Researcher: How does a nanobody grip a site where greasy side chains sit among charged ones, spread over helix, strands and loops? The target is the Runt domain of human Runt-related transcription factor 3.

Target sequence: SMVDVLADHAGELVRTDSPNFLCSVLPSHWRCNKTLPVAFKVVALGDVPDGTVVTVMAGNDENYSAELRNASAVMKNQVARFNDLRFVGRSGRGKSFTLTITVFTNPTQVATYHRAIKVTVDGPREPRR

Starting nanobody: DVQLVESGGGLVQPGGSLRLSCAASGFIFNIVIMGWFRQAPGKEREFIGAIRWLNGKTFYAVSVKGRFTISRDNSKNTLYLQMNSLRPEDTAVYYCAARAFDDRTNRLPPYWGQGTLVTVSS

Structure prediction before any mutation:
Amino acid sequence: SMVDVLADHAGELVRTDSPNFLCSVLPSHWRCNKTLPVAFKVVALGDVPDGTVVTVMAGNDENYSAELRNASAVMKNQVARFNDLRFVGRSGRGKSFTLTITVFTNPTQVATYHRAIKVTVDGPREPRR
Amino acid sequence: DVQLVESGGGLVQPGGSLRLSCAASGFIFNIVIMGWFRQAPGKEREFIGAIRWLNGKTFYAVSVKGRFTISRDNSKNTLYLQMNSLRPEDTAVYYCAARAFDDRTNRLPPYWGQGTLVTVSS
């Protein structure tokens, strides 16, 4: 809802490459197949009808189309909230996934969240640097 | 960075009206959304309504719909909250809020004003 967009959750939202869509900030590093610390959301700044399907794909040069869980949601009041989106596929050593967000309006709209999240078996125990 | 300064709060009788202002300054061209919240003593902060920067579309909480109106003066970079038919339960500190892009981090941090007190009492 609009409360989630404007509420005092500092640093929660990030710009995509599309001026029409924002999304949740993801942790920089995460354990594969683990529940995210906060629900992933896509926020539409232009009008998107309630009921519009929104999907996420994750990939990079090592894993072109990573396995995800719960990677679809429905737009309601300009927000699509993903129920327990999980990253099952790994991003590769030292690499992050880029997310492709697809909003199924007519015509279909696409937004990209570059270098969004590094996903590994052990999670954020890898050395920084 | 965006700075927000509210004004217009005060004492008003039940059934009265009051108009709050929120002057925005700084990197205002990066603003995506602005809105109003309120917080009564001992209660959680409550969303009142918001306006989207690009298209001017407004959204209101059910508790204030029909009584409160949000508007904006683009030439003065000022957000307004017109409050009509005020009730004692509208007594609260009213906050202006905005989210604006931080070009350095590509994030959308919130910005808050200091708040302005509205008291609805006989």
């Amino acid at each position: 809802s609009m409360v989630d967009v404007l509420a005092d959750h500092a640093g929660e939202l990030v710009r995509t490459d599309s001026p029409n869509f924002l999304c949740s900030v993801l942790p920089s590093h995460w354990r594969c197949n683990k529940t995210l610390p906060v629900a992933f959301k896509v926020v539409a700044l232009g009008d998107v009808p309630d009921g519009t399907v929104v999907t996420v794909m994750a990939g990079n040069d090592e894993n072109y189309s990573a396995e995800l869980r719960n990677a679809s949601a429905v737009m309601k009041n300009q927000v699509a909230r993903f129920n327990d989106l999980r990253f099952v596929g790994r991003s590769g050593r030292g690499k992050s996934f880029t997310l492709t967000i697809t909003v199924f309006t007519n015509p279909t709209q696409v937004a990209t969240y570059h270098r969004a999240i590094k996903v590994t078996v052990d999670g954020p125990r890898e050395p920084r640097r | 960075d965006v700075q927000l300064v509210e004004s217009g709060g005060g004492l008003v009788q039940p059934g009265g009206s009051l108009r709050l202002s929120c002057a925005a300054s700084g990197f205002i061209f990066n603003i995506v959304i602005m809105g109003w919240f309120r917080q009564a003593p001992g209660k959680e902060r409550e969303f009142i309504g918001a306006i989207r920067w690009l298209n001017g579309k407004t959204f209101y909480a059910v508790s204030v719909k029909g009584r409160f109106t949000i508007s904006r003066d683009n030439s003065k970079n000022t957000l307004y909250l017109q409050m009509n038919s005020l009730r004692p339960e509208d007594t609260a500190v009213y906050y202006c809020a905005a989210r604006a892009f931080d070009d350095r981090t590509n994030r959308l941090p919130p910005y808050w004003g200091q708040g302005t007190l509205v008291t609805v009492s006989s």

Modeller: It must bury the grease without stranding the charges. Every structure and binding verdict here is computed, not measured. Each variant is made from and compared with the reference, the best design so far. Numbering is sequential along each chain, and residues are the nanobody's unless assigned to the target.

Researcher: Would D to E at position 103, in CDR3, leave binding unaffected?

Modeller: Yes, predicted binding is essentially unaffected, so the start remains the reference. The starting design has no reliable placement on the target, and the longer glutamate finds no lasting partner.

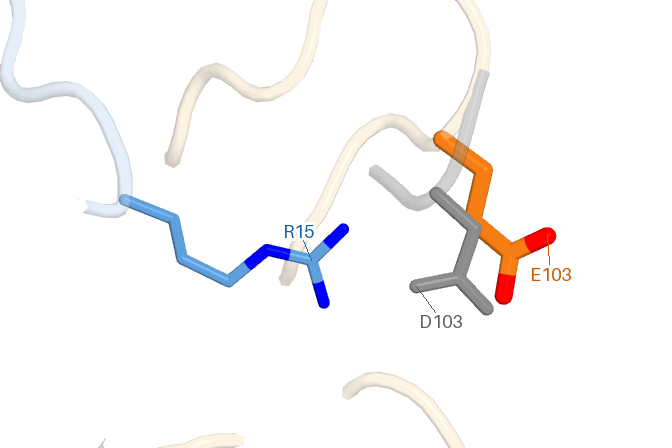
D to E at position 103 with target R15, showing the old side chain in gray, the new in orange and the target in blue. Dashes in these pictures mark polar contacts in a single prediction; the text goes by what most predictions agree on, which may be fewer bonds.

Researcher: How do A to V at position 50 in CDR2, with R to Y at 107 and P to F at 110 in CDR3, alter recognition?

Modeller: Predicted recognition worsens. The side chains become more hydrophobic, but neither design docks convincingly, so contacts cannot explain why.

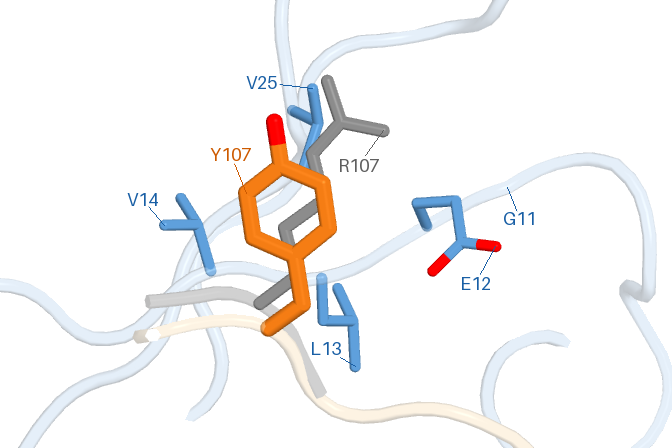
R to Y at position 107, with target G11 to V14 and V25.

Researcher: Would P to K at position 110 improve on the reference?

Modeller: No, it is a predicted setback. A rigid ring gives way to a flexible, positive side chain, and the placement stays too uncertain to suggest a cause.

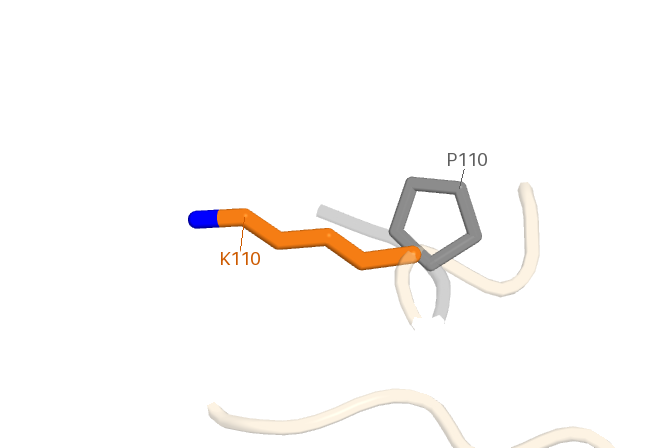
P to K at position 110, with the old binder laid onto the new pose.

Researcher: Is V to I at position 32 in CDR1 favourable, together with F to I at 101 and N to D at 106 in CDR3?

Modeller: The set is predicted to be neutral and is not kept. No dependable interface appears before or after.

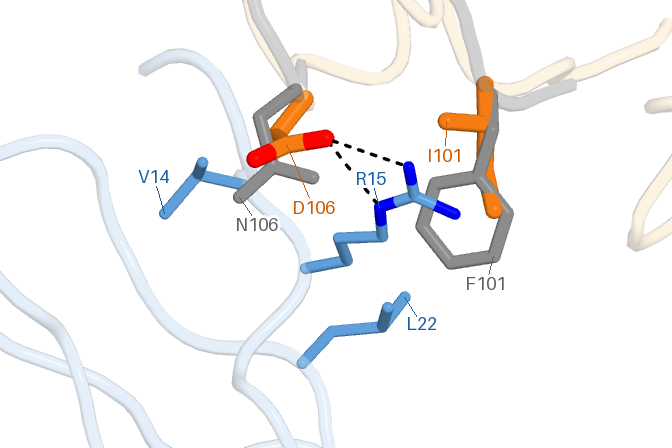
N to D at position 106 and F to I at 101, with target V14, R15 and L22.

Researcher: Would binding be unaffected by R to K at position 99, D to Q at 103 and P to M at 110?

Modeller: No, it is expected to drop. CDR3 loses an acid and a proline, but without a settled pose the reason stays open.

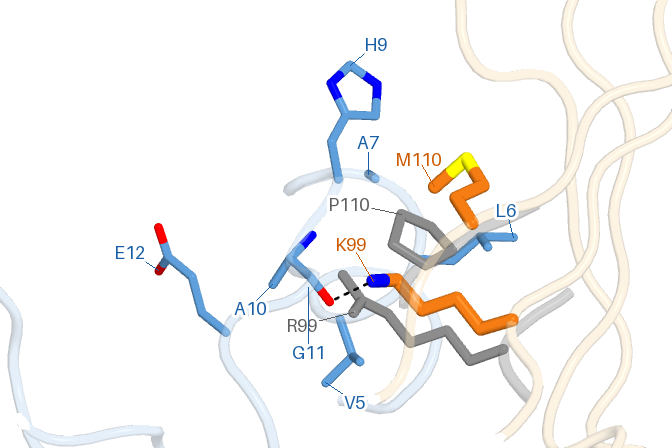
R to K at position 99 and P to M at 110, with target V5 to A7 and H9 to E12.

Researcher: How does L to M at position 108, in CDR3, alter recognition?

Modeller: Modelled recognition is about unchanged, so leucine stays. The two hydrophobic side chains are similar in size, and neither gives a trustworthy placement.

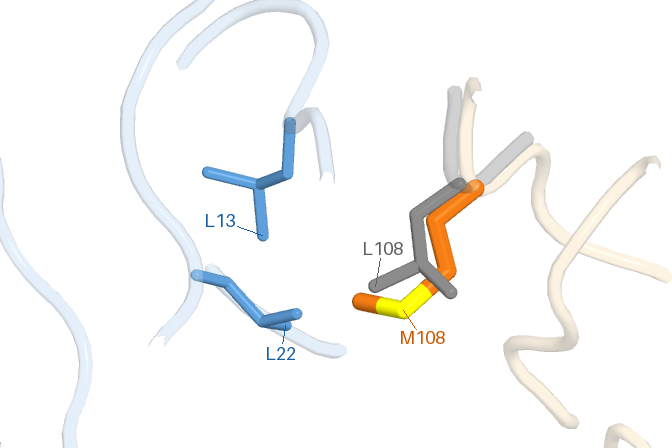
L to M at position 108, with target L13 and L22.

Researcher: Would combining F to I at position 101, D to E at 103 and N to D at 106 improve our hit?

Modeller: Yes, it is a predicted improvement and becomes the reference. A defined pose emerges around target R15: I101 rests against it, E103 and D106 form salt bridges with it, and D106 pairs with its backbone. Acids plausibly suit this arginine, but each change has already appeared in a neutral variant, so the credit goes to the combination.

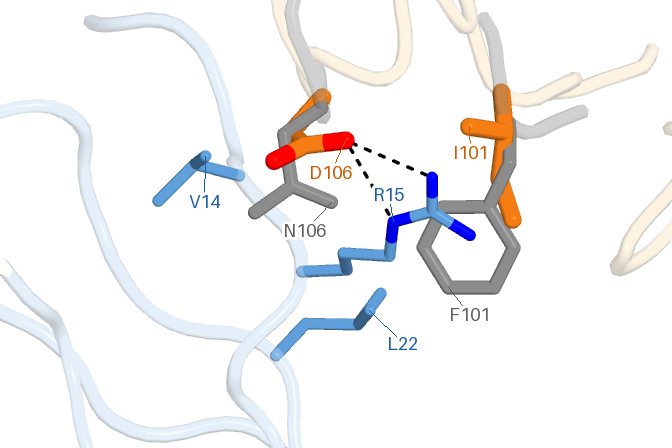
N to D at position 106 and F to I at 101, with target V14, R15 and L22.

Researcher: Are V to W at position 32, A to Y at 50 and A to Y at 97, in CDR3, favourable?

Modeller: No, they are predicted to be unfavourable. In the reference, V32 lies against target L45, and both alanines graze target L6. The variant loses its defined pose, perhaps because the aromatic rings lack room.

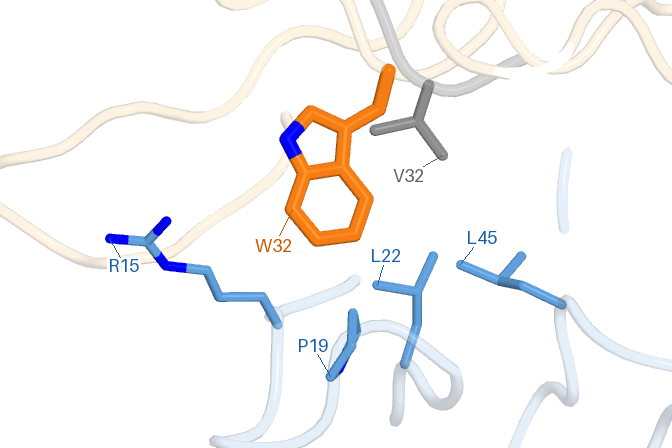
V to W at position 32, with target R15, P19, L22 and L45.

Researcher: Would reverting D to N at position 106 leave binding as it is?

Modeller: No, predicted binding rises, making this the reference. The aspartate's salt bridge to target R15 goes, but asparagine keeps the backbone pairing, adds hydrogen bonds to that arginine and its backbone, and touches target V14. An amide can donate as well as accept hydrogen bonds, which probably suits this strand.

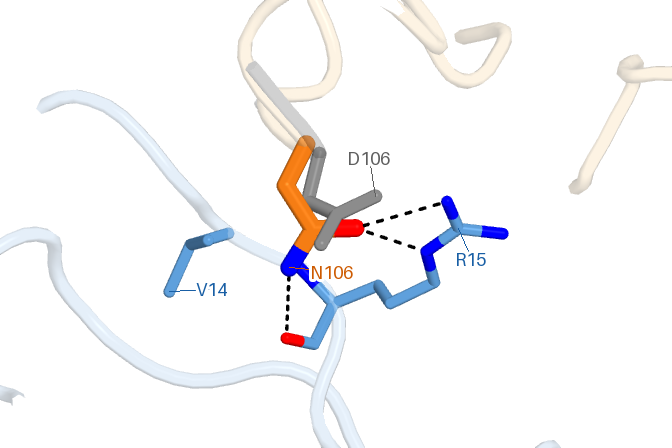
D to N at position 106, with target V14 and R15.

Researcher: What happens to recognition with A to F at position 50 and F to T at 59, both in CDR2, plus P to Y at 110?

Modeller: It worsens greatly in the prediction. Where A50 and P110 only brushed the target's helix, F50 presses on it and Y110 hydrogen-bonds to its backbone. Position 59 trades target M2 for V3, and the pose shifts, parting framework F37 from target L6 and F47 from target M2. The new contacts may come at the cost of a better fit.

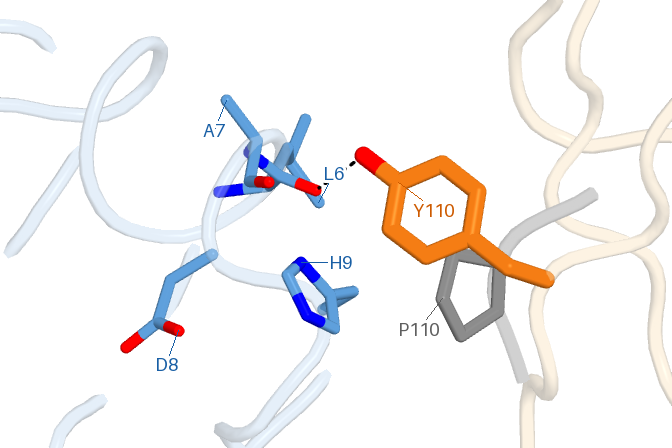
P to Y at position 110, with target L6 to H9.

Researcher: Would R to K at position 99 alone make a better hit?

Modeller: No, it is a computed setback. Both residues hydrogen-bond to the backbone of target V5, but lysine leaves target L13 for L6 and H9. Among other rearrangements, R107 loses its salt bridge to target E12. Positive charge alone seems insufficient here, and arginine's reach and flat tip may matter.

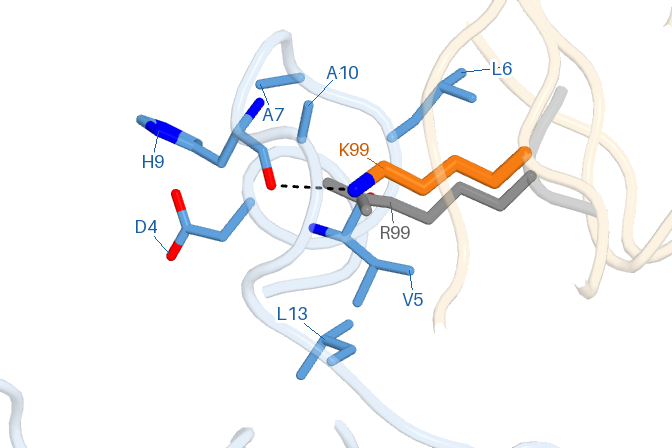
R to K at position 99, with target residues including V5, L6, H9 and L13.

Researcher: Is it favourable to change A to F at position 98, R to Y at 99 and R to T at 107, all in CDR3?

Modeller: No, it is predicted to be strongly unfavourable. A98 skims target L6, R99 holds target V5 and L13, and R107 pairs with target E12, whereas the variant has no clear placement. Added bulk or lost charge could be responsible.

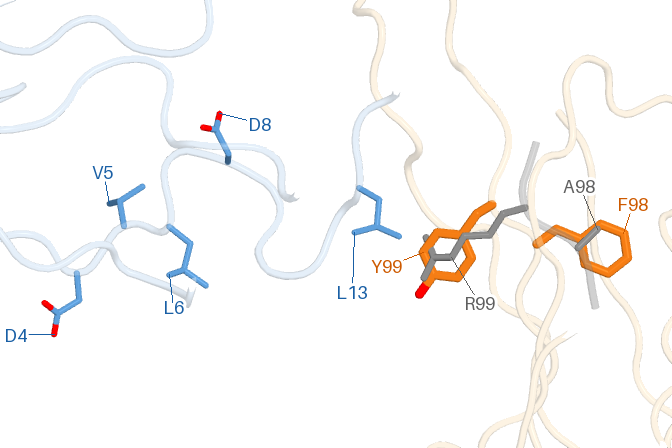
R to Y at position 99 and A to F at 98, with target D4, V5, L6, D8 and L13.

Researcher: Is binding indifferent to F to D at position 29 in CDR1, W to E at 53 in CDR2 and E to D at 103?

Modeller: No, predicted binding falls steeply, and the pose becomes unreliable. Of the old residues, only E103 has a steady partner, target R15. Aspartate may be too short, though replacing the aromatics could also disturb the loops.

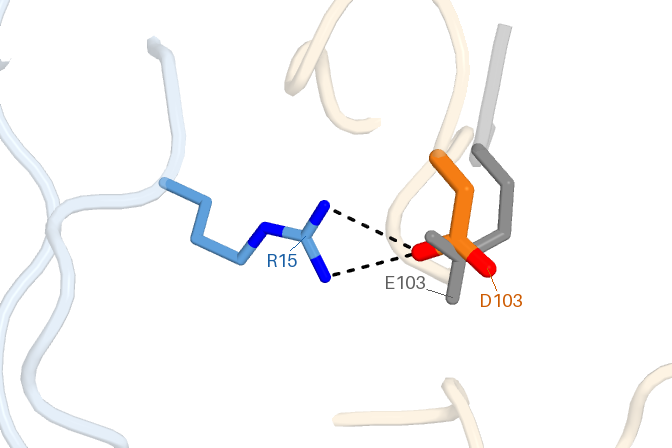
E to D at position 103, with target R15.

Researcher: How does recognition respond to R to I at position 52 and W to Q at 53 in CDR2, with A to V at 100 in CDR3?

Modeller: Predicted recognition improves, and this becomes the reference. R52 hydrogen-bonds to target P19 and N20 and touches L45, while I52 nestles against target M2, L45 and Q78. I33, L54 and N55 also gain contact with target L45, though K57 loses its salt bridge to target D47. Better hydrophobic packing is plausible, but Q53 and V100 may contribute despite lacking steady contacts.

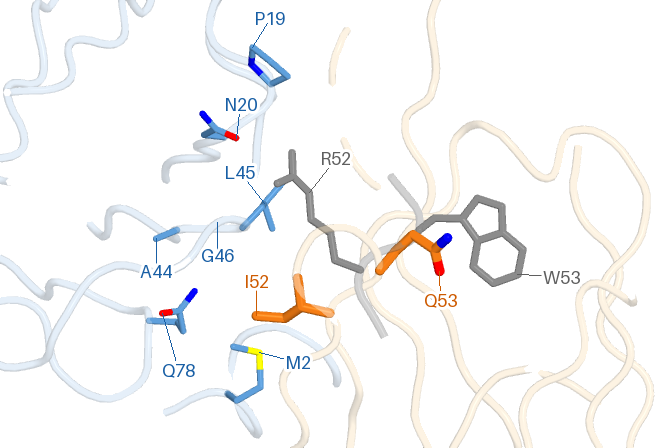
R to I at position 52 and W to Q at 53, with target residues including M2, P19, N20, L45 and Q78.

Researcher: Would we gain by taking E to D at position 103, L to K at 108 and P to R at 110?

Modeller: No, that is a large predicted setback. R110 gains a salt bridge to target D8, but D103 loses the one to target R15. K108 also gives up leucine's backbone pairing with target L13 and its packing against target L13 to R15 and L22. Releasing these strands probably outweighs the new charge pair.

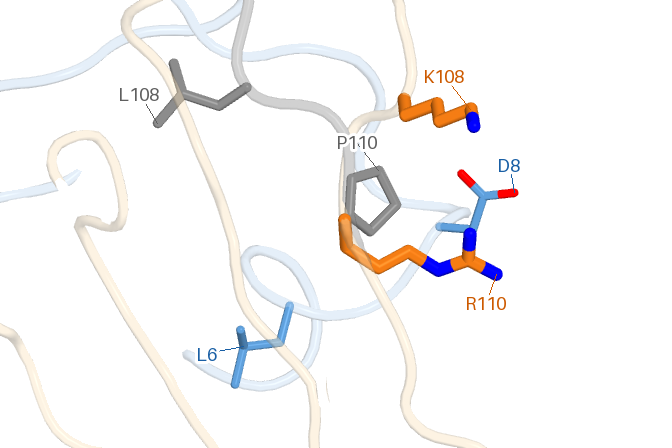
L to K at position 108 and P to R at 110, with target L6 and D8 and the old binder laid onto the new pose.

Researcher: Are L to E at position 54 in CDR2, R to N at 99 and R to Y at 107 favourable?

Modeller: No, they are modelled as highly unfavourable, and no credible pose remains. In the reference, L54 covers target N20 and L45, while R99 and R107 pair with target D8 and E12 respectively. Putting charge beside a leucine and removing the acids' partners could both hurt.

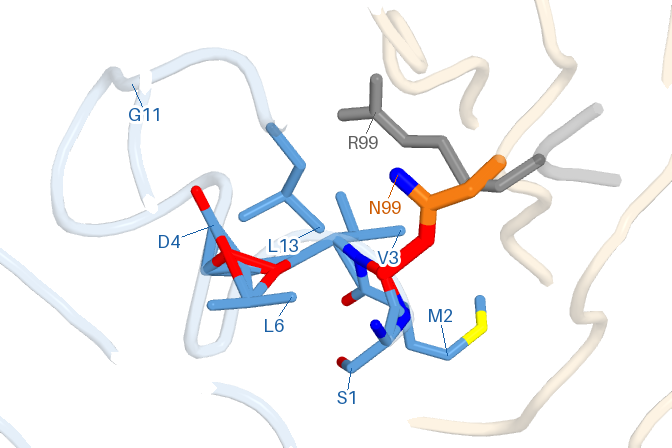
R to N at position 99, with target S1 to D4, L6, G11 and L13.

Researcher: Which design is best overall?

Modeller: The current reference, which differs from the start by I52, Q53, V100, I101 and E103. Its predicted binding is far better than the start's, though confidence in the interface is only moderate.

Final sequence: DVQLVESGGGLVQPGGSLRLSCAASGFIFNIVIMGWFRQAPGKEREFIGAIIQLNGKTFYAVSVKGRFTISRDNSKNTLYLQMNSLRPEDTAVYYCAARVIDERTNRLPPYWGQGTLVTVSS

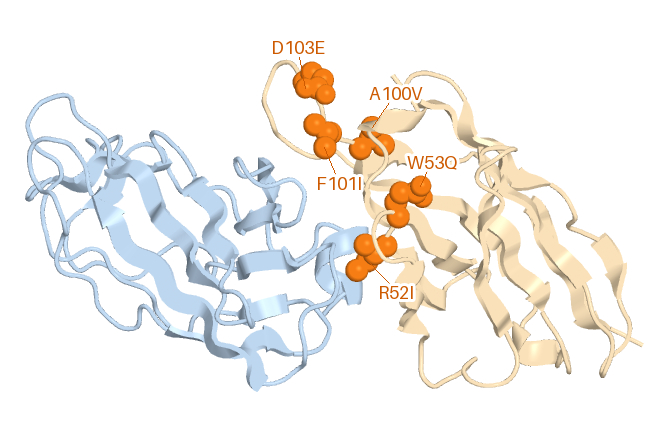
The final complex, with the target pale blue, the binder pale orange and side chains that differ from the start as orange spheres.

Researcher: What does this target want from a binder?

Modeller: The predictions favour a CDR3 that surrounds target R15 with hydrophobic I101, a long acid at 103 and an amide at 106, while L108 lies along the strand. They favour arginines at 99 and 107, facing target D8 and E12. Hydrophobic V32, I33, I52 and L54 cover target L45, and aromatic F37, F47 and F59 meet the helix.

Single changes support asparagine over aspartate at 106 and arginine over lysine at 99, while the rest of that picture relies on contacts and grouped changes. The predictions discourage replacing P110, and also sets of changes that put aromatics at 50, 97 or 98, shorten E103, or place charge at 54 or 108.